The surface this binder covers is a stretch of β-strands and neighboring loops, where aromatic side chains lie among charged ones. It belongs to a DUF1905 domain-containing protein from Pseudolysinimonas kribbensis, and the binder is a 114-residue nanobody. All structures here are computed models, and all binding outcomes are predictions drawn from them, not measurements.

Target sequence: MTASYAFEAELYRWASRREKWLFVSLPADVSEEIGELPAPPRGFESLRVDVTLGASTWRTSIFPGGDGRYTMPVKRAVYEKEGVDEGDTARVSIRLLDVG

Starting nanobody: QVQLVESGGGLVQAGGSLRLSCAASGSISSDAVRGWYRQAPGKQRELVAAITPDEYIYYADSVKGRFTLSRDNAKNTVYLQMNSLKPEDTAVYYCNVYDSRTYWGQGTQVTVSS

Residues are numbered sequentially along each chain, not by an antibody scheme. Each mutant is made from, and compared with, the parent sequence, meaning the best design so far. Edits are always in the binder, either in its CDR loops or in the framework supporting them.

## Mutant 1: Y58R/N96L

Q: Is predicted binding better, worse or tied with Y58R/N96L?

A: Far worse. In the parent sequence, Y58 of CDR2 rests against target F63 and P64, while framework N96 only grazes target F44. The mutant cannot be placed reliably on the target. Trading an aromatic ring for a charge beside nonpolar residues may be costly, but either edit could be responsible.

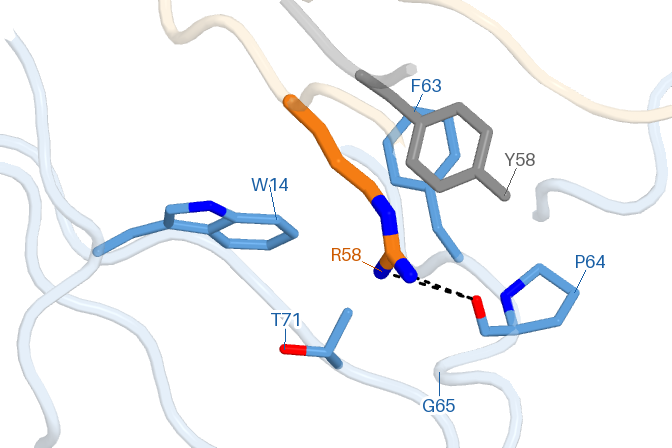
Y58R is shown near target F63 and P64, with the old side chain gray, the new one orange and target residues blue. Throughout, dashed lines are the polar contacts of just the one model drawn; the text counts only contacts that most of the models share.

## Mutant 2: E55I/S100L

Q: Would E55I/S100L be preferred over the parent sequence for engaging the target?

A: No, the parent is predicted to bind far better. Its E55, in CDR2, forms a salt bridge with target K20, and S100, in CDR3, brushes target R48 and D98. No dependable complex emerges for the mutant. Both edits put hydrocarbon near charged residues, a plausible mismatch, though their effects cannot be separated.

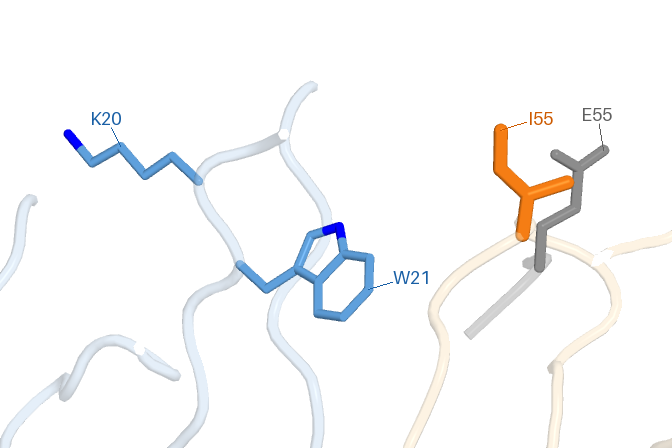
E55I is shown with target K20 and W21.

## Mutant 3: D31S

Q: Does D31S make this nanobody a weaker binder?

A: No, predicted binding is about the same. D31, in CDR1, forms a salt bridge with target R59. Serine still lies against R59 and hydrogen-bonds to both it and target R48, while binder W104 gains contact with target F44. These contacts may offset the lost charge pair. The parent sequence stays.

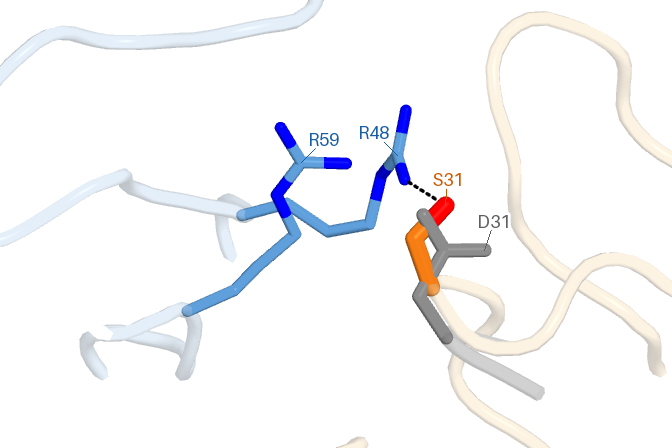
D31S is shown with target R48 and R59.

## Mutant 4: D54T

Q: Does D54T reduce how well the binder holds onto the target?

A: Yes, the predicted hold is greatly reduced. D54, in CDR2, sits against target W21 and hydrogen-bonds to target T60. With threonine, the binding arrangement becomes uncertain. A branched, neutral side chain apparently cannot stand in for the carboxylate, even though it too can form hydrogen bonds.

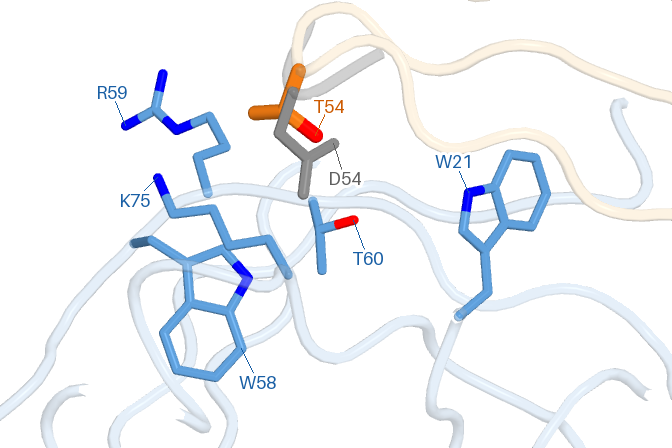
D54T is shown with target W21, W58 and T60.

## Mutant 5: D54E/Y98L

Q: Is D54E/Y98L tolerated without loss of affinity?

A: No, predicted affinity falls sharply. Glutamate lengthens the CDR2 side chain that meets target W21 and T60. In CDR3, leucine replaces a tyrosine that touches target F44, R48 and D98 and hydrogen-bonds to the last of these. Leucine's side chain cannot make that bond, but with paired edits and no trustworthy complex, the cause stays open.

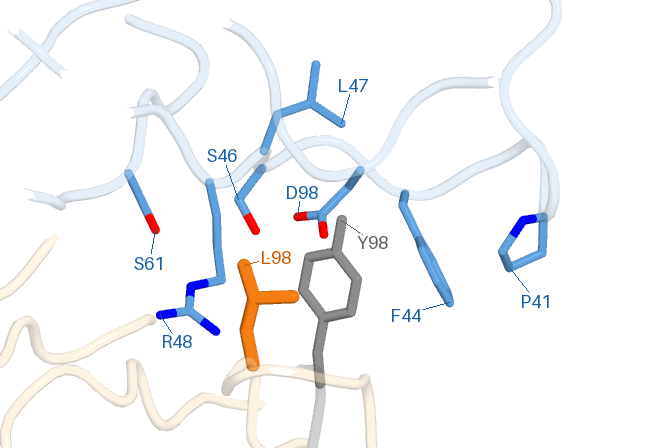
Y98L is shown with target F44, R48 and D98.

## Mutant 6: N96I

Q: What verdict describes the predicted effect of N96I on binding?

A: Decline, and a steep one. Framework N96 hardly reaches target F44, yet the isoleucine mutant has no convincing placement on the target. So faint a contact does not explain the result.

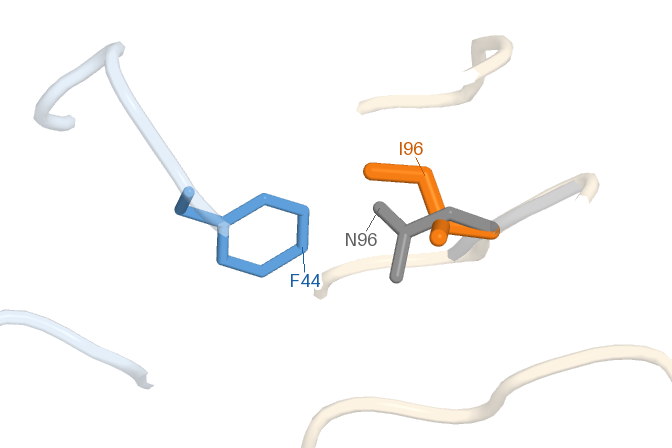
N96I is shown with target F44.

## Mutant 7: Y98R

Q: Does Y98R rate as better, worse or a tie?

A: Better, in the prediction. Arginine preserves this CDR3 position's contact with target F44, replaces tyrosine's hydrogen bond to target D98 with a salt bridge, and hydrogen-bonds to the backbone of target S46. Its long stem and positive tip seem suited to a site offering both a ring and an acid. Elsewhere, binder D54 gains packing and a hydrogen bond with target W58. Y98R joins the parent sequence.

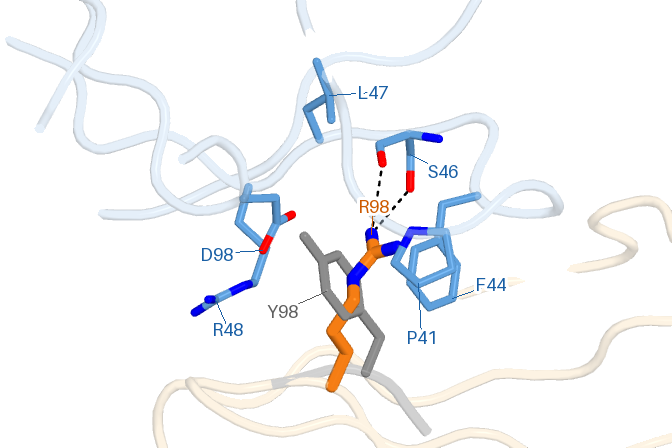
Y98R is shown with target F44, S46, R48 and D98.

## Mutant 8: D54H

Q: Would D54H be favored over the parent sequence?

A: No, the parent binds far better in the models. Its D54 now nestles against target W21, W58 and T60, hydrogen-bonding to the latter two. Histidine yields no reliable complex. Its ring is bulkier and lacks the negative charge, so it probably cannot reproduce that arrangement.

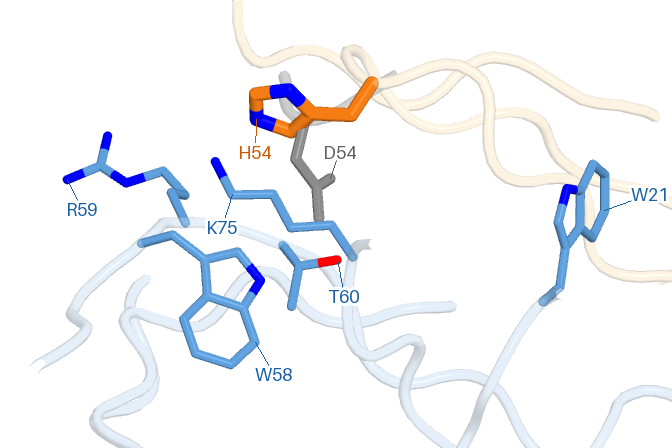
D54H is shown with target W21, W58 and T60.

## Mutant 9: Y58V/S100V

Q: Does Y58V/S100V weaken binding?

A: Yes, predicted binding is much weaker. In CDR2, V58 keeps tyrosine's contact with target F63 and adds target F23, while CDR3 position 100 remains at the fringe. Other contacts appear, but binder V33 leaves target R48, and binder D54 loses its packing on target W21 and its hydrogen bond to target W58. Those indirect losses may outweigh the gains, though neither edit can be singled out.

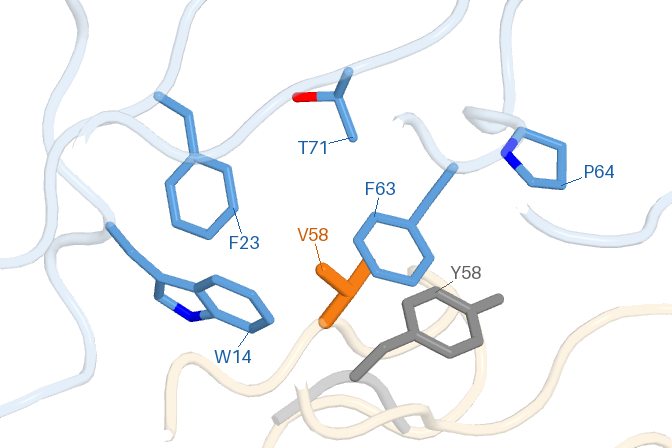
Y58V is shown with target F23, F63 and P64.

## Mutant 10: D31Y/Y56N

Q: Does D31Y/Y56N loosen the binder's hold?

A: Yes, the computed hold is far looser. D31Y removes the CDR1 salt bridge to target R59, and Y56N removes a CDR2 ring lodged among target W21, F23, F63 and P73. Small, polar asparagine looks ill suited to that nonpolar cluster, but the new contacts are too uncertain to read, and D31Y may contribute.

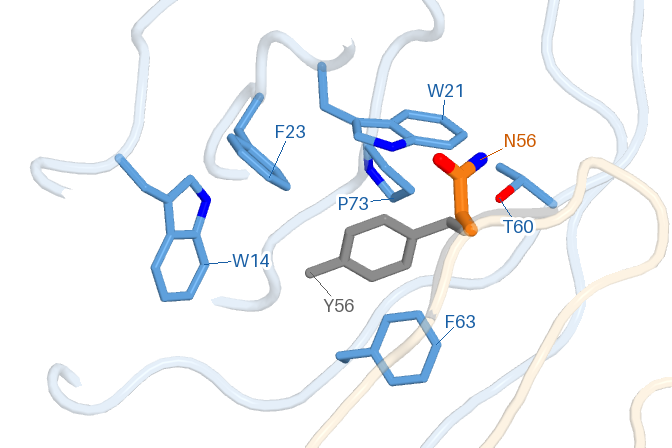
Y56N is shown with target W21, F23, F63 and P73.

## Mutant 11: T52L

Q: Can the binder accept T52L without losing affinity?

A: No, the predicted loss is large. Leucine touches target F63, as the CDR2 threonine does, but the nanobody shifts. Its framework gains contacts with target F44, E45 and S46, while binder D31, V33 and D54 stop packing against target R59, R48 and W21, respectively. The extra bulk seems to pry these loops out of position.

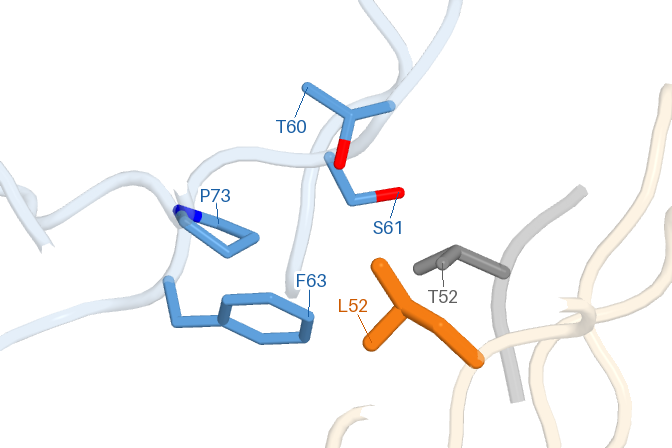
T52L is shown with target T60, S61, F63 and P73.

## Mutant 12: T52Y

Q: What is T52Y expected to do to binding?

A: Weaken it, severely. Threonine's contact with target F63 gives way to a complex with no well-defined fit. Tyrosine beside phenylalanine might suggest ring stacking, but this result and T52L together imply little room for a larger side chain.

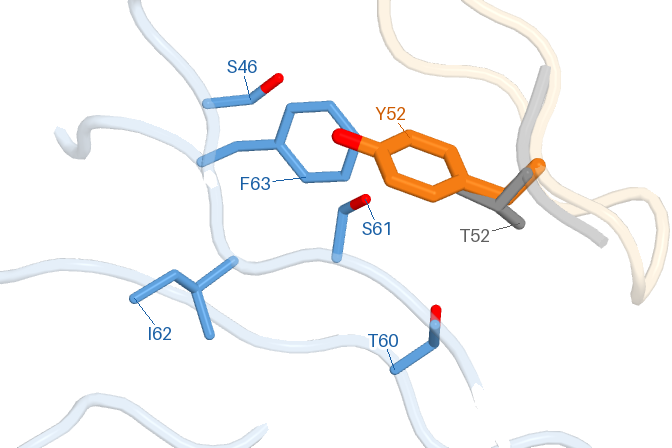
T52Y is shown with target S46, S61 and F63.

## Mutant 13: Y56W

Q: Which tag fits Y56W: better, worse or tie?

A: Worse, by a wide predicted margin. Binder Y56 fits among target W21, F23, F63 and P73, whereas tryptophan leaves the nanobody without a credible placement. Being aromatic is evidently not enough, and the fused rings may be too large for this space.

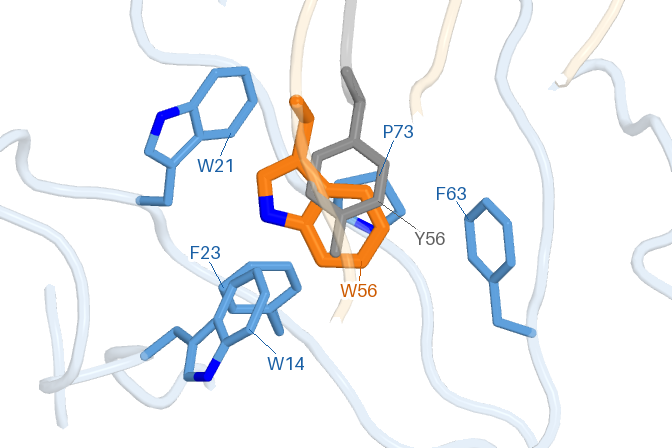
Y56W is shown with target W14, W21, F23, F63 and P73.

## Mutant 14: V33D/Y56F

Q: Would V33D/Y56F be chosen over the parent sequence for engaging the target?

A: Yes, it is predicted to bind better. In CDR1, D33 keeps valine's contact with target R48 and adds a hydrogen bond to target S61. In CDR2, F56 retains tyrosine's partners and also touches target W14. An acid near arginine and a less polar ring among aromatics both make chemical sense, but neither edit is tested alone. Both pass into the parent sequence.

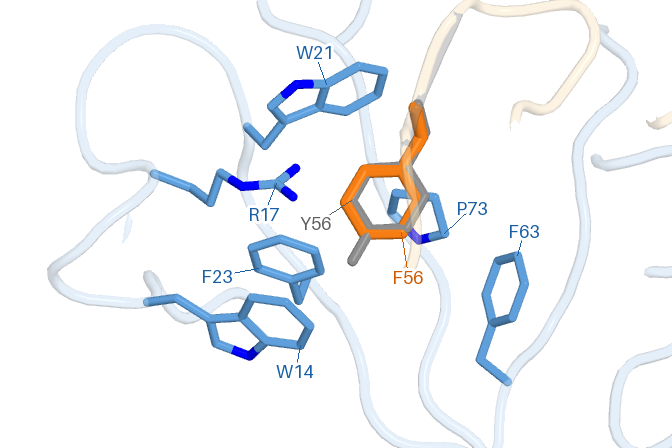
Y56F is shown with target W14, W21, F23, F63 and P73.

## Mutant 15: D54E

Q: Does D54E on its own make the nanobody a weaker binder?

A: Yes, far weaker by prediction. Glutamate keeps the contact with target W21 and the hydrogen bond to target T60, but no longer packs against T60 and loses target W58 altogether. Because the charge is unchanged, aspartate's shorter reach appears to be what this site needs.

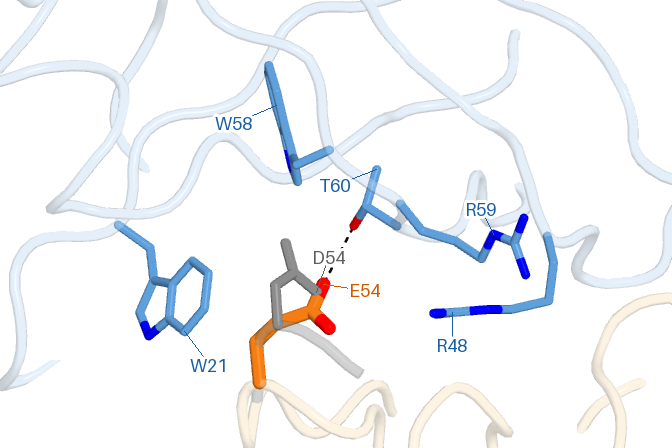
D54E is shown with target W21, W58 and T60.

## Mutant 16: D31R

Q: Does D31R reduce the binder's grip on the target?

A: No, the modeled grip becomes firmer. The edit gives up the CDR1 salt bridge with target R59 and places a positive charge beside it. However, arginine still lies against R59 and reaches target D50 to form a new salt bridge. As D31S also suggests, the original pair seems replaceable, and the new one may outweigh the repulsion. D31R is carried forward.

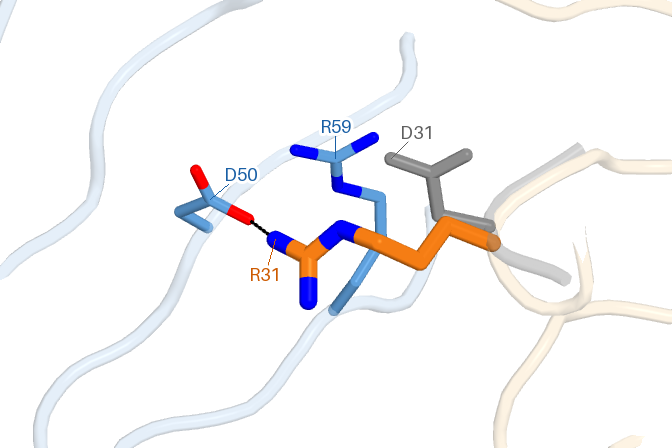
D31R is shown with target D50 and R59.

## Mutant 17: F56L

Q: Is F56L tolerated with affinity intact?

A: No, computed affinity drops steeply. Leucine keeps target W21 and P73 and picks up K75, but loses the ring's contacts with target W14, R17, F23 and F63. The nanobody moves, gaining some framework contacts while binder D33 stops packing against target R48 and binder L47 parts from target E45. Leucine is nonpolar too, but probably lacks the broad, flat face needed here. The parent sequence stands.

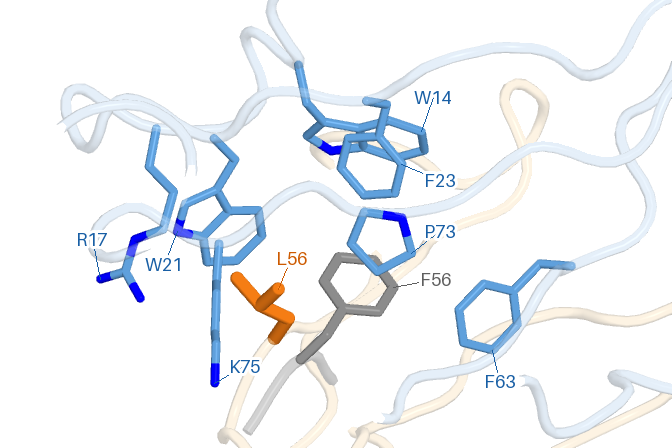
F56L is shown with target W14, R17, W21, F23, F63, P73 and K75.

## The design and its target

The best design overall carries D31R/V33D/Y56F/Y98R. It is predicted to bind far better than the starting nanobody, and its interface is modeled with confidence.

Final sequence: QVQLVESGGGLVQAGGSLRLSCAASGSISSRADRGWYRQAPGKQRELVAAITPDEFIYYADSVKGRFTLSRDNAKNTVYLQMNSLKPEDTAVYYCNVRDSRTYWGQGTQVTVSS

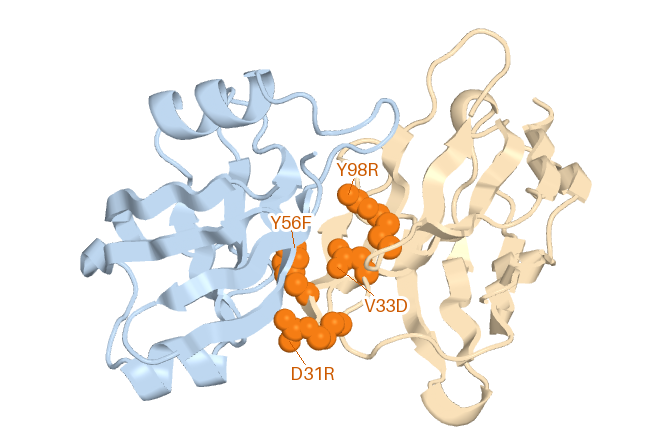
The whole final complex is shown with the target pale blue, the binder pale orange and the side chains that differ from the start as orange spheres.

The predictions favor a closely fitted CDR2. Binder position 56 suits a single aromatic ring among target W21, F23, F63 and P73, with phenylalanine in the best design. Position 54 calls for aspartate, hydrogen-bonded to target W58 and T60, and position 52 for compact threonine against target F63. Binder E55 and Y58, which finally meet target K75 and F63, are reasonable to keep, although they are changed only in paired edits.

Around that core, the predictions favor charged side chains with specific partners: arginine at binder 98 reaching target D98 and S46, and arginine at binder 31 reaching target D50. Aspartate at binder 33, bonded to target S61, is supported only together with F56. The nanobody's framework Y37, R45, L47 and W104 cover the target loop from R42 to E45.

The models argue against extra bulk at binder 52, tryptophan or leucine at 56, isoleucine at 96, and even the conservative glutamate at 54. On this surface, a side chain appears to need the matching size and shape as much as the matching chemistry.